User: The target is the gamma subunit of a putative keto/oxoacid ferredoxin oxidoreductase from Carboxydothermus.

Target sequence: MEFIFAGFGGQGIMAMGMLLAHAAIKEGFNSSFIPSYGPEMRGGTANCSVVIEKEFIASPVVTEPDVLVAMNYPSLLKFKDTVKKGGHLFINSSLIPSIPEIKSDIHIHQIPANELALKIGESRASNMVMLGAVLAVTNLISLETATLNLSYIFKNKPEVLAVNEKALKTGFQSLKVI

Starting minibinder: EEEDEDEVAEVVAEVFEKYYPVLLKRYKGNVRFRIRKKDDYIVLKISTDDGRELKAFVKDKENFEKVFKRLFEEFLQ

Here is the predicted structure of the unmutated complex.
Amino acid sequence: MEFIFAGFGGQGIMAMGMLLAHAAIKEGFNSSFIPSYGPEMRGGTANCSVVIEKEFIASPVVTEPDVLVAMNYPSLLKFKDTVKKGGHLFINSSLIPSIPEIKSDIHIHQIPANELALKIGESRASNMVMLGAVLAVTNLISLETATLNLSYIFKNKPEVLAVNEKALKTGFQSLKVI
Amino acid sequence: EEEDEDEVAEVVAEVFEKYYPVLLKRYKGNVRFRIRKKDDYIVLKISTDDGRELKAFVKDKENFEKVFKRLFEEFLQ
């Protein structure tokens, strides 16, 4: 399964991808993580690619993701038409109030990630709200494993761990079972 | 511990021997490899002078060589 996470620098894009890749090996998958920084790192887009495979990673390069997470409008415009047919697009509706035309036959999920993060007490946890939603839809990596591996990202920061655990759970529970 | 490091070193040496001539033809800058053994998996990190980075988590030695080969080939494109 191939993932692209995209947004502004400072939205925790790299943390989302790294947590997912690290959680994947803990569930017995092979994984790869490729960070990418645009020329507008502080005000521009950042993205990362994650590949999770049970046996063999054919390529770590993602050109047509199964899952795209777009945390802002520029990232949505950049990647919206790259999603595989039957794939999933997760949109941070807090920062993307209207969706442009999308020509792919894909599943679109709109998550008010900034509002949900604010309700749990940490606006900077919107990335983990989005990741929780991805876990719920893809059913590949469990919420439990991702939660247990938050310490890989937020080592020695117990308040940050607790808030991001709530964020993962909140995002996971925000989607209706289909 | 040290025996596990020797096994990883052998795999690294074999992979470098296979791909070093190709690297010299494709990429003129420096390439850095880092391989670390964890409890029951291997972490591979590849970085370049032009700022490209890759991290891979591989559950066994057989998968490591296959993953490294593909990563190296894609990196050279």

Model: Every structure and outcome here is computed, and none is measured in a lab.

User: What happens when the binder takes K59→Q and E74→L?

Model: Loop residue K59 hydrogen-bonds to the backbone of target G28 and K54, and through its own backbone to target N30. E74, in helix 2, rests against target S59 and P60. Predicted binding is far weaker, and the candidate has no reliable placement. Glutamine may lack lysine's reach and charge for those bonds, though E74→L could also be responsible. The starting sequence remains the working design.

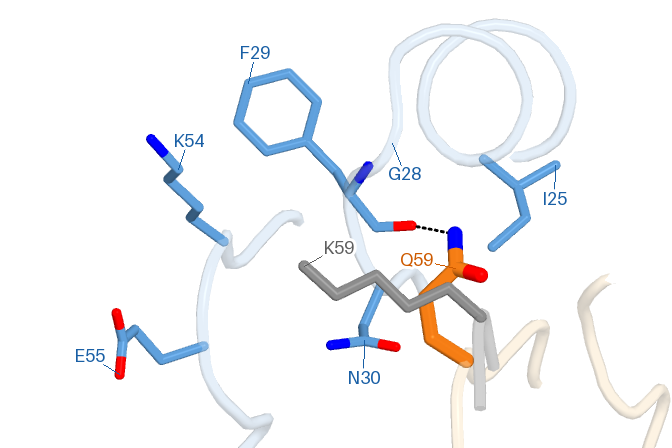
K59→Q near target G28, N30 and K54, with the old side chain gray, the new one orange and target residues blue. Only one of the repeated predictions is pictured each time, with dashes for its possible hydrogen bonds; the text counts only contacts that most of the models share.

User: What about K55→I on its own?

Model: K55, in binder strand 3, lies against target M18 and F33, pairs its backbone with F33 and hydrogen-bonds to target Y152. This candidate ranks better and becomes the working design. Isoleucine keeps the M18 and F33 contacts and the pairing. The bond to Y152 goes, as does one from binder Y41 to target H22, while binder F57 now reaches Y152. A branched, nonpolar side chain probably suits both the strand and its greasy neighbors.

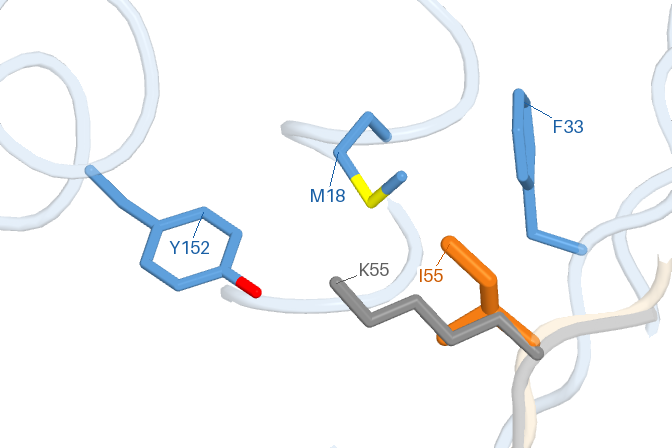
K55→I beside target M18, F33 and Y152.

User: And L54→W, next door?

Model: L54 nestles against target I34 and P60. With tryptophan, the binder is predicted to bind far more weakly, and no dependable arrangement emerges. The large ring probably overfills a space that fits leucine, so L54 stays.

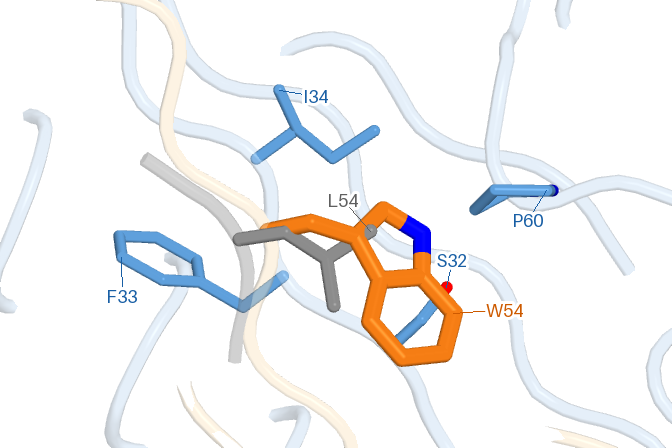
L54→W among target S32, F33, I34 and P60.

User: How does F57→V with N63→Y fare?

Model: Binder F57 covers target M18, A21, H22, I25 and Y152, and its backbone pairs with target S31. N63, in helix 2, meets target N30. The pair ranks far worse and is dropped, with its position on the target uncertain. Valine is likely too small to cover that patch, although the bulky tyrosine may contribute.

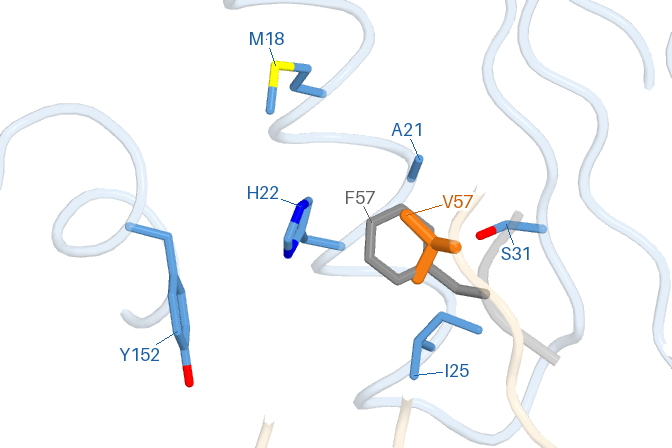
F57→V facing target M18, A21, H22, I25 and Y152.

User: Suppose the mutations are E53→L and F75→I.

Model: Binder E53 leans on target P35, and F75 only grazes target I34. Predicted binding is weaker, so neither is kept. L53 still meets P35, while I75 has no lasting contact with the target. The smaller residue at 75 might support the helix less well, but these modest contact changes do not settle the cause.

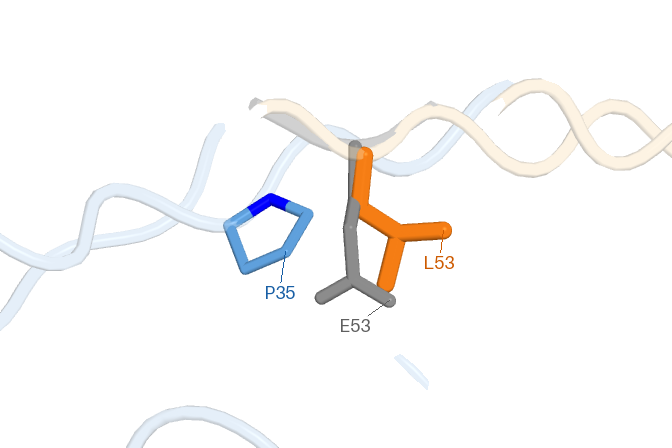
E53→L next to target P35.

User: What do F16→Y, N63→V and R70→E do together?

Model: Binder F16, in helix 1, has no regular contact with the target. N63 meets target N30, and R70 touches target S59 and hydrogen-bonds to the backbone of target A58. The ranking is about the same, and the working design stands. Y16 stays off the interface, V63 brushes target N30 and E55, and E70 rests on target F56. Binder Y41 regains its bond to target H22, while F57 leaves target Y152. Gains and losses may simply cancel.

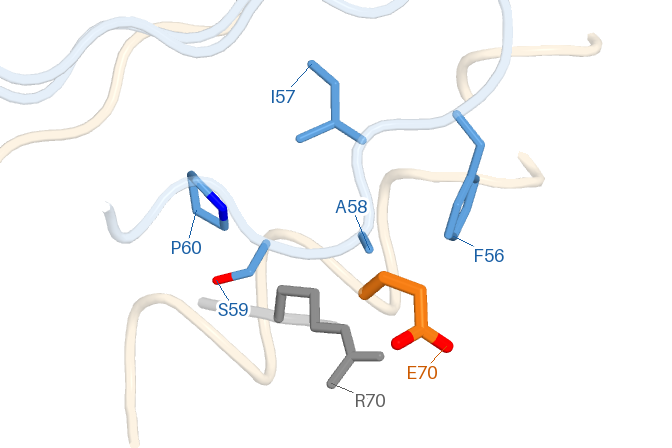
R70→E beside target F56, A58 and S59.

User: What about F57→I plus E74→P?

Model: F57 spans the target patch around M18 and I25, whereas E74 now only skims target S59 and V61. This candidate is predicted to bind far more weakly and is set aside, with no trustworthy contacts to read. Isoleucine lacks the ring's broad face, and proline tends to disrupt a helix, so either could be the cause.

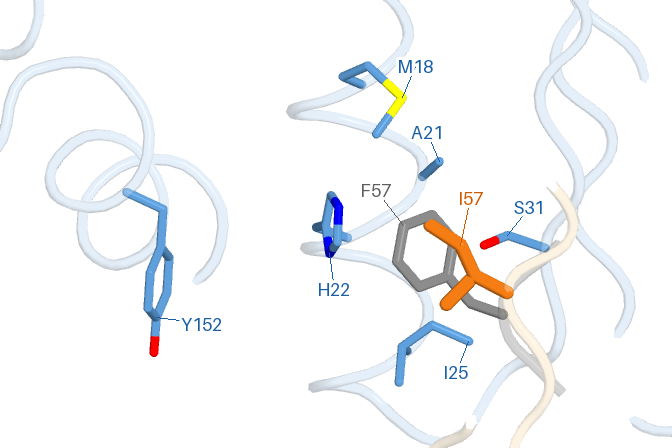
F57→I facing target M18, A21, H22, I25 and Y152.

User: And if F57→I comes with Y41→K and E53→K?

Model: Besides F57 on its patch, this involves Y41, which reaches from binder strand 2 to target I25, and E53, which meets target P35. Predicted binding is much weaker, with no clear docking position, and all three are discarded. Both aromatic rings on I25 disappear at once, plausibly uncovering it. The added positive charge cannot be judged separately.

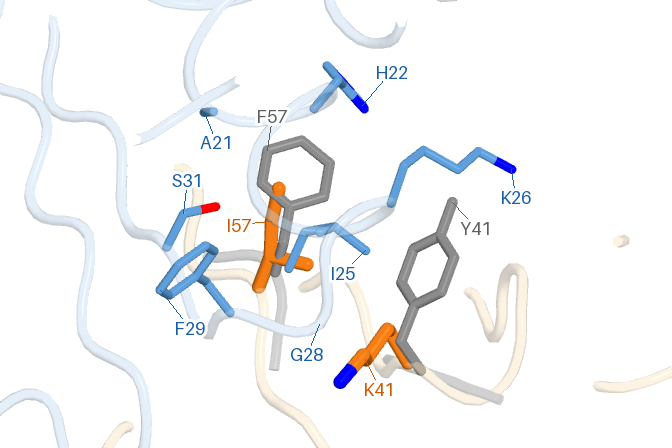
F57→I and Y41→K near target H22, I25 and K26.

User: How about Y41→D, A56→S and F57→I?

Model: Y41 and F57 share target I25, and binder A56 lightly touches target S31 and S32. The candidate ranks far worse, its placement is unresolved, and the working design is unchanged. Aspartate could in principle attract the nearby target K26, but nothing suggests that it compensates. Every candidate so far that replaces F57 does badly, which points to the ring, although none changes it alone.

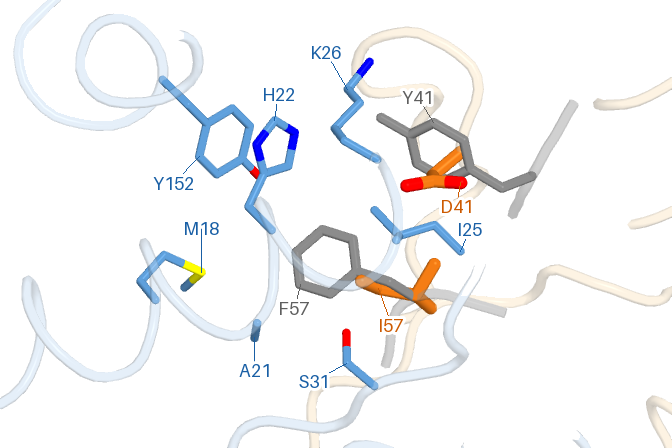
F57→I and Y41→D near target H22, I25 and K26, with the variant laid onto the working design's pose.

User: What comes of L54→Y, K59→M and L71→P?

Model: Binder L54 sits against target I34 and P60, K59 bonds to the target backbone at G28 and K54, and L71 just reaches target P60. Predicted binding is far weaker, with no credible complex, so none carries forward. Each has a possible cost: tyrosine may crowd position 54 as tryptophan seems to, methionine cannot donate lysine's side-chain hydrogen bonds, and proline may bend helix 2.

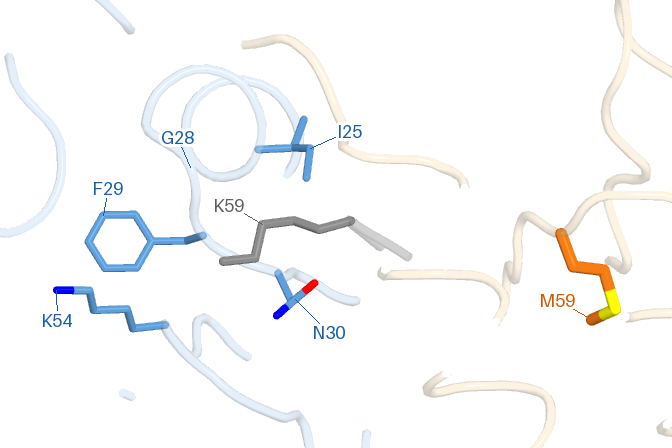
K59→M near target G28, N30 and K54, with the variant laid onto the working design's pose.

User: What about R70→E with L71→Y?

Model: Binder R70 bonds to the backbone of target A58 and touches target S59, while L71 makes only slight contact with target P60. The binder is predicted to bind more tightly, and both mutations enter the working design. E70 keeps S59 without the bond to A58, and Y71 reaches target I34. Binder Y41 gains a hydrogen bond to target K26, A56 settles on target S32 and K66 meets A58, though F57 loses target Y152. The tyrosine may fill space that leucine leaves open, but neither mutation is tested alone.

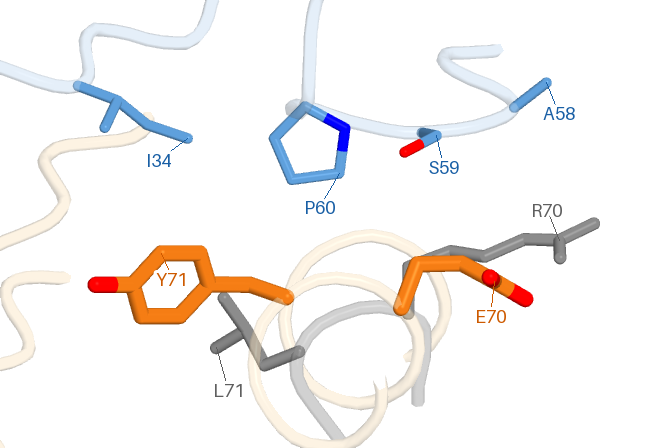
R70→E and L71→Y beside target I34, A58, S59 and P60.

User: How do K45→V and N63→V affect that design?

Model: K45, in binder strand 2, makes no consistent target contact. N63 now lies against target N30 and F56 and hydrogen-bonds to the backbone of target E55 and I57. This pair ranks far worse and is not kept. V63 retains only N30, V45 stays off the target, and the newly gained contacts of binder Y41, A56 and K66 vanish. Losing the asparagine's bonds may matter, but valine appears at 63 earlier without a net loss, so an indirect effect of K45→V is also possible.

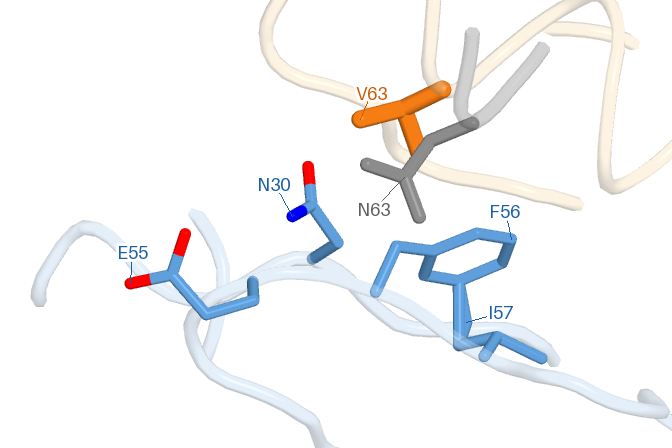
N63→V among target N30, E55, F56 and I57.

User: And E53→N with A56→I?

Model: Both sit in binder strand 3, with E53 against target P35 and A56 against target S32. Predicted binding is much weaker, no convincing fit is found, and the working design stays. Isoleucine may be too bulky where the two chains' strands run close together, though the asparagine could share the blame.

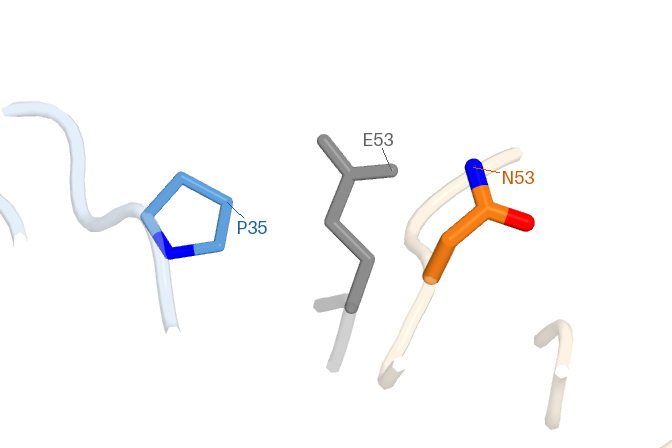
E53→N next to target P35, with the variant laid onto the working design's pose.

User: What if N63→V is paired with F68→L?

Model: N63 has its bonds to the target backbone at E55 and I57, while binder F68 has no sustained target contact. The candidate ranks worse and is left behind. V63 touches target N30 and F56 without those bonds, and L68 stays off the interface. Binder F57 and E70 pick up target Y152 and A58, respectively, but Y41, A56 and K66 again lose their recent gains. The lost bonds or altered packing within the binder could be responsible.

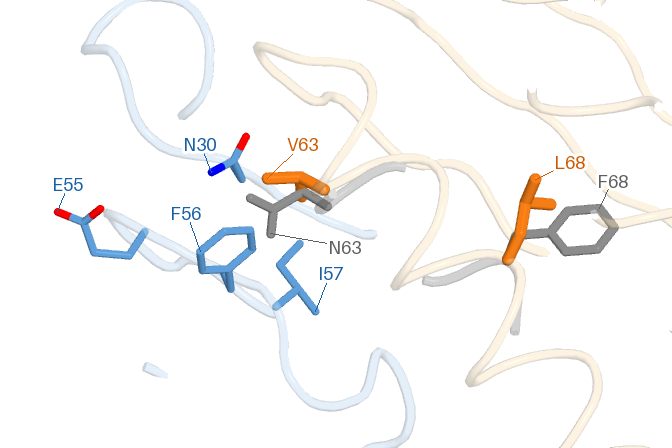
N63→V, from the candidate with F68→L, near target N30, E55, F56 and I57.

User: What do V31→P and K66→N do?

Model: Binder V31 is a loop residue that does not regularly meet the target, and K66, in helix 2, lies along target F56 and A58. Predicted binding is stronger, and the working design takes both. N66 keeps F56 and hydrogen-bonds to the backbone of target I57 and A58. Its short amide seems well matched to that exposed loop backbone. P31 stays off the target, but it might help by stiffening its own loop.

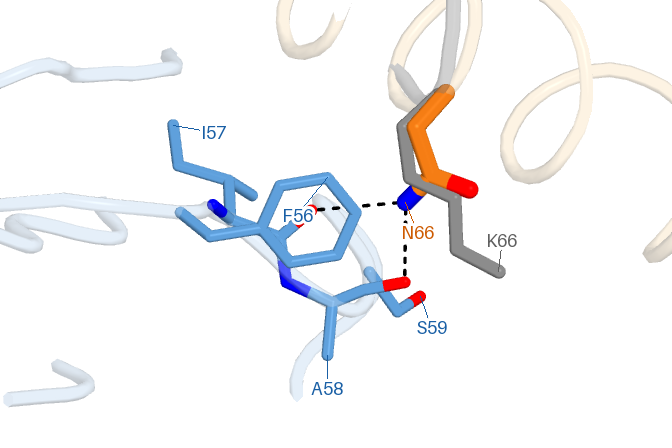
K66→N beside target F56, I57, A58 and S59.

User: How about N63→V, F64→A and E73→K?

Model: N63 still touches target N30 and F56 and bonds to the backbone of target E55 and I57. Binder F64 and E73 have no persistent target contacts. This candidate is predicted to bind more tightly and becomes the working design. V63 rests on target N30, F56 and I57, and binder V58 gains N30, while A64 and K73 remain off the target. Binder Y41 loses its bond to target K26, and I55 loses its packing against target F33. With N66 now bonding to the target loop, position 63 may be freer to be nonpolar, or A64 may let the helix settle differently. Valine's mixed results suggest that its companions matter.

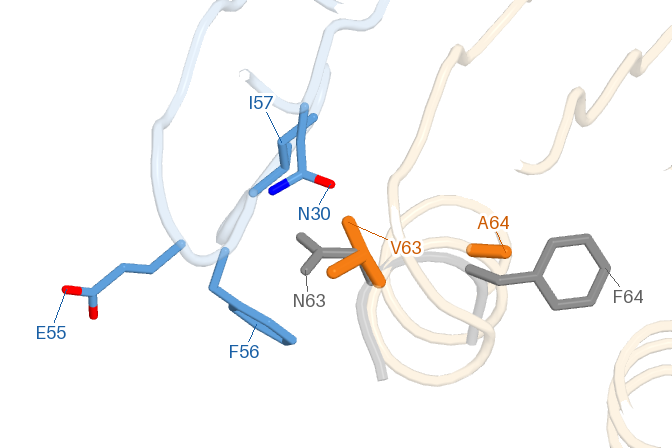
N63→V and F64→A, with target N30, E55, F56 and I57.

User: What does E62→K do by itself?

Model: E62, in binder helix 2, has only glancing contact with target F56. Predicted binding is essentially unchanged, and the mutation is not adopted. Lysine grazes F56 just as lightly, so charge probably matters little at this edge.

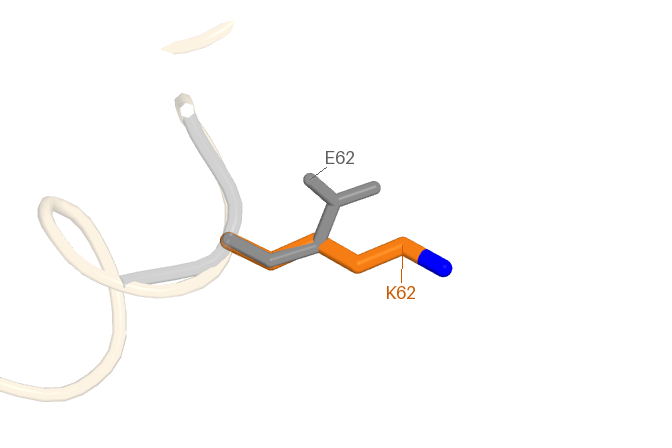
E62→K, with no target residue close enough to be drawn.

User: And D49→K together with E62→K?

Model: Binder D49 sits in a loop with no stable target contact, and E62 skims target F56. The candidate ranks about level with the working design, which is retained. K49 stays off the target and K62 only brushes F56, so both charge reversals likely lie too far out to count.

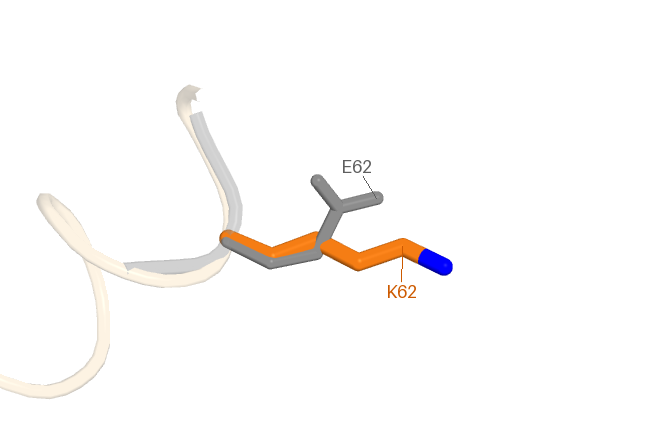
E62→K in the candidate that also carries D49→K, with no target residue near enough to be drawn.

User: Which design is best overall?

Model: It is the working design carrying V31→P, K55→I, N63→V, F64→A, K66→N, R70→E, L71→Y and E73→K. It ranks far better than the start, and its interface is predicted with confidence.

Final sequence: EEEDEDEVAEVVAEVFEKYYPVLLKRYKGNPRFRIRKKDDYIVLKISTDDGRELIAFVKDKEVAENVFKEYFKEFLQ

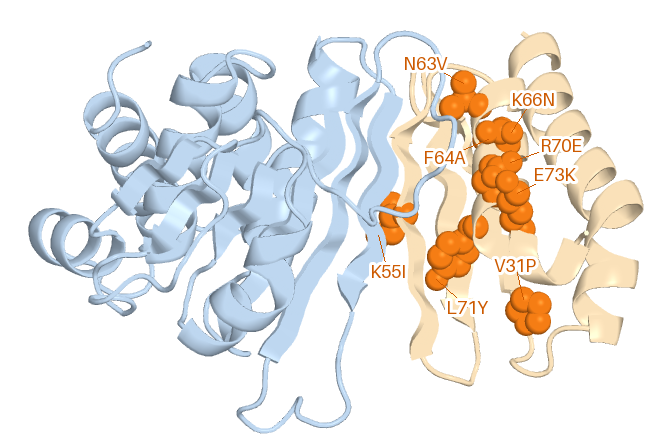
The whole final complex, with the target pale blue, the binder pale orange and the side chains that differ from the start as orange spheres.

User: What does this target want from a binder?

Model: The predictions favor a strand that pairs with the target backbone at S31 and F33, through binder positions 57 and 55. They favor an aromatic ring at 57 over target M18, A21, H22, I25 and Y152, with Y41 alongside on I25. Isoleucine is preferred to lysine at 55, leucine fits at 54 against target I34 and P60, and a small alanine appears to suit 56. At the strand's ends, E53 meets target P35 and K59 donates hydrogen bonds to the target backbone.

Along helix 2, the favored combination is a short amide at 66 for the backbone of target I57 and A58, valines at 63 and 67 against the same target loop, E70 on target S59, and tyrosine at 71 over target I34 and P60. Valine at 63 is favored only in some company, and charge at 49 and 62 makes little difference.

The clearest thing to avoid is tryptophan at 54. With less certainty, because these mutations come in groups, the predictions also argue against shrinking F57, replacing Y41 or K59, adding bulk at 56 and putting proline at 71 or 74.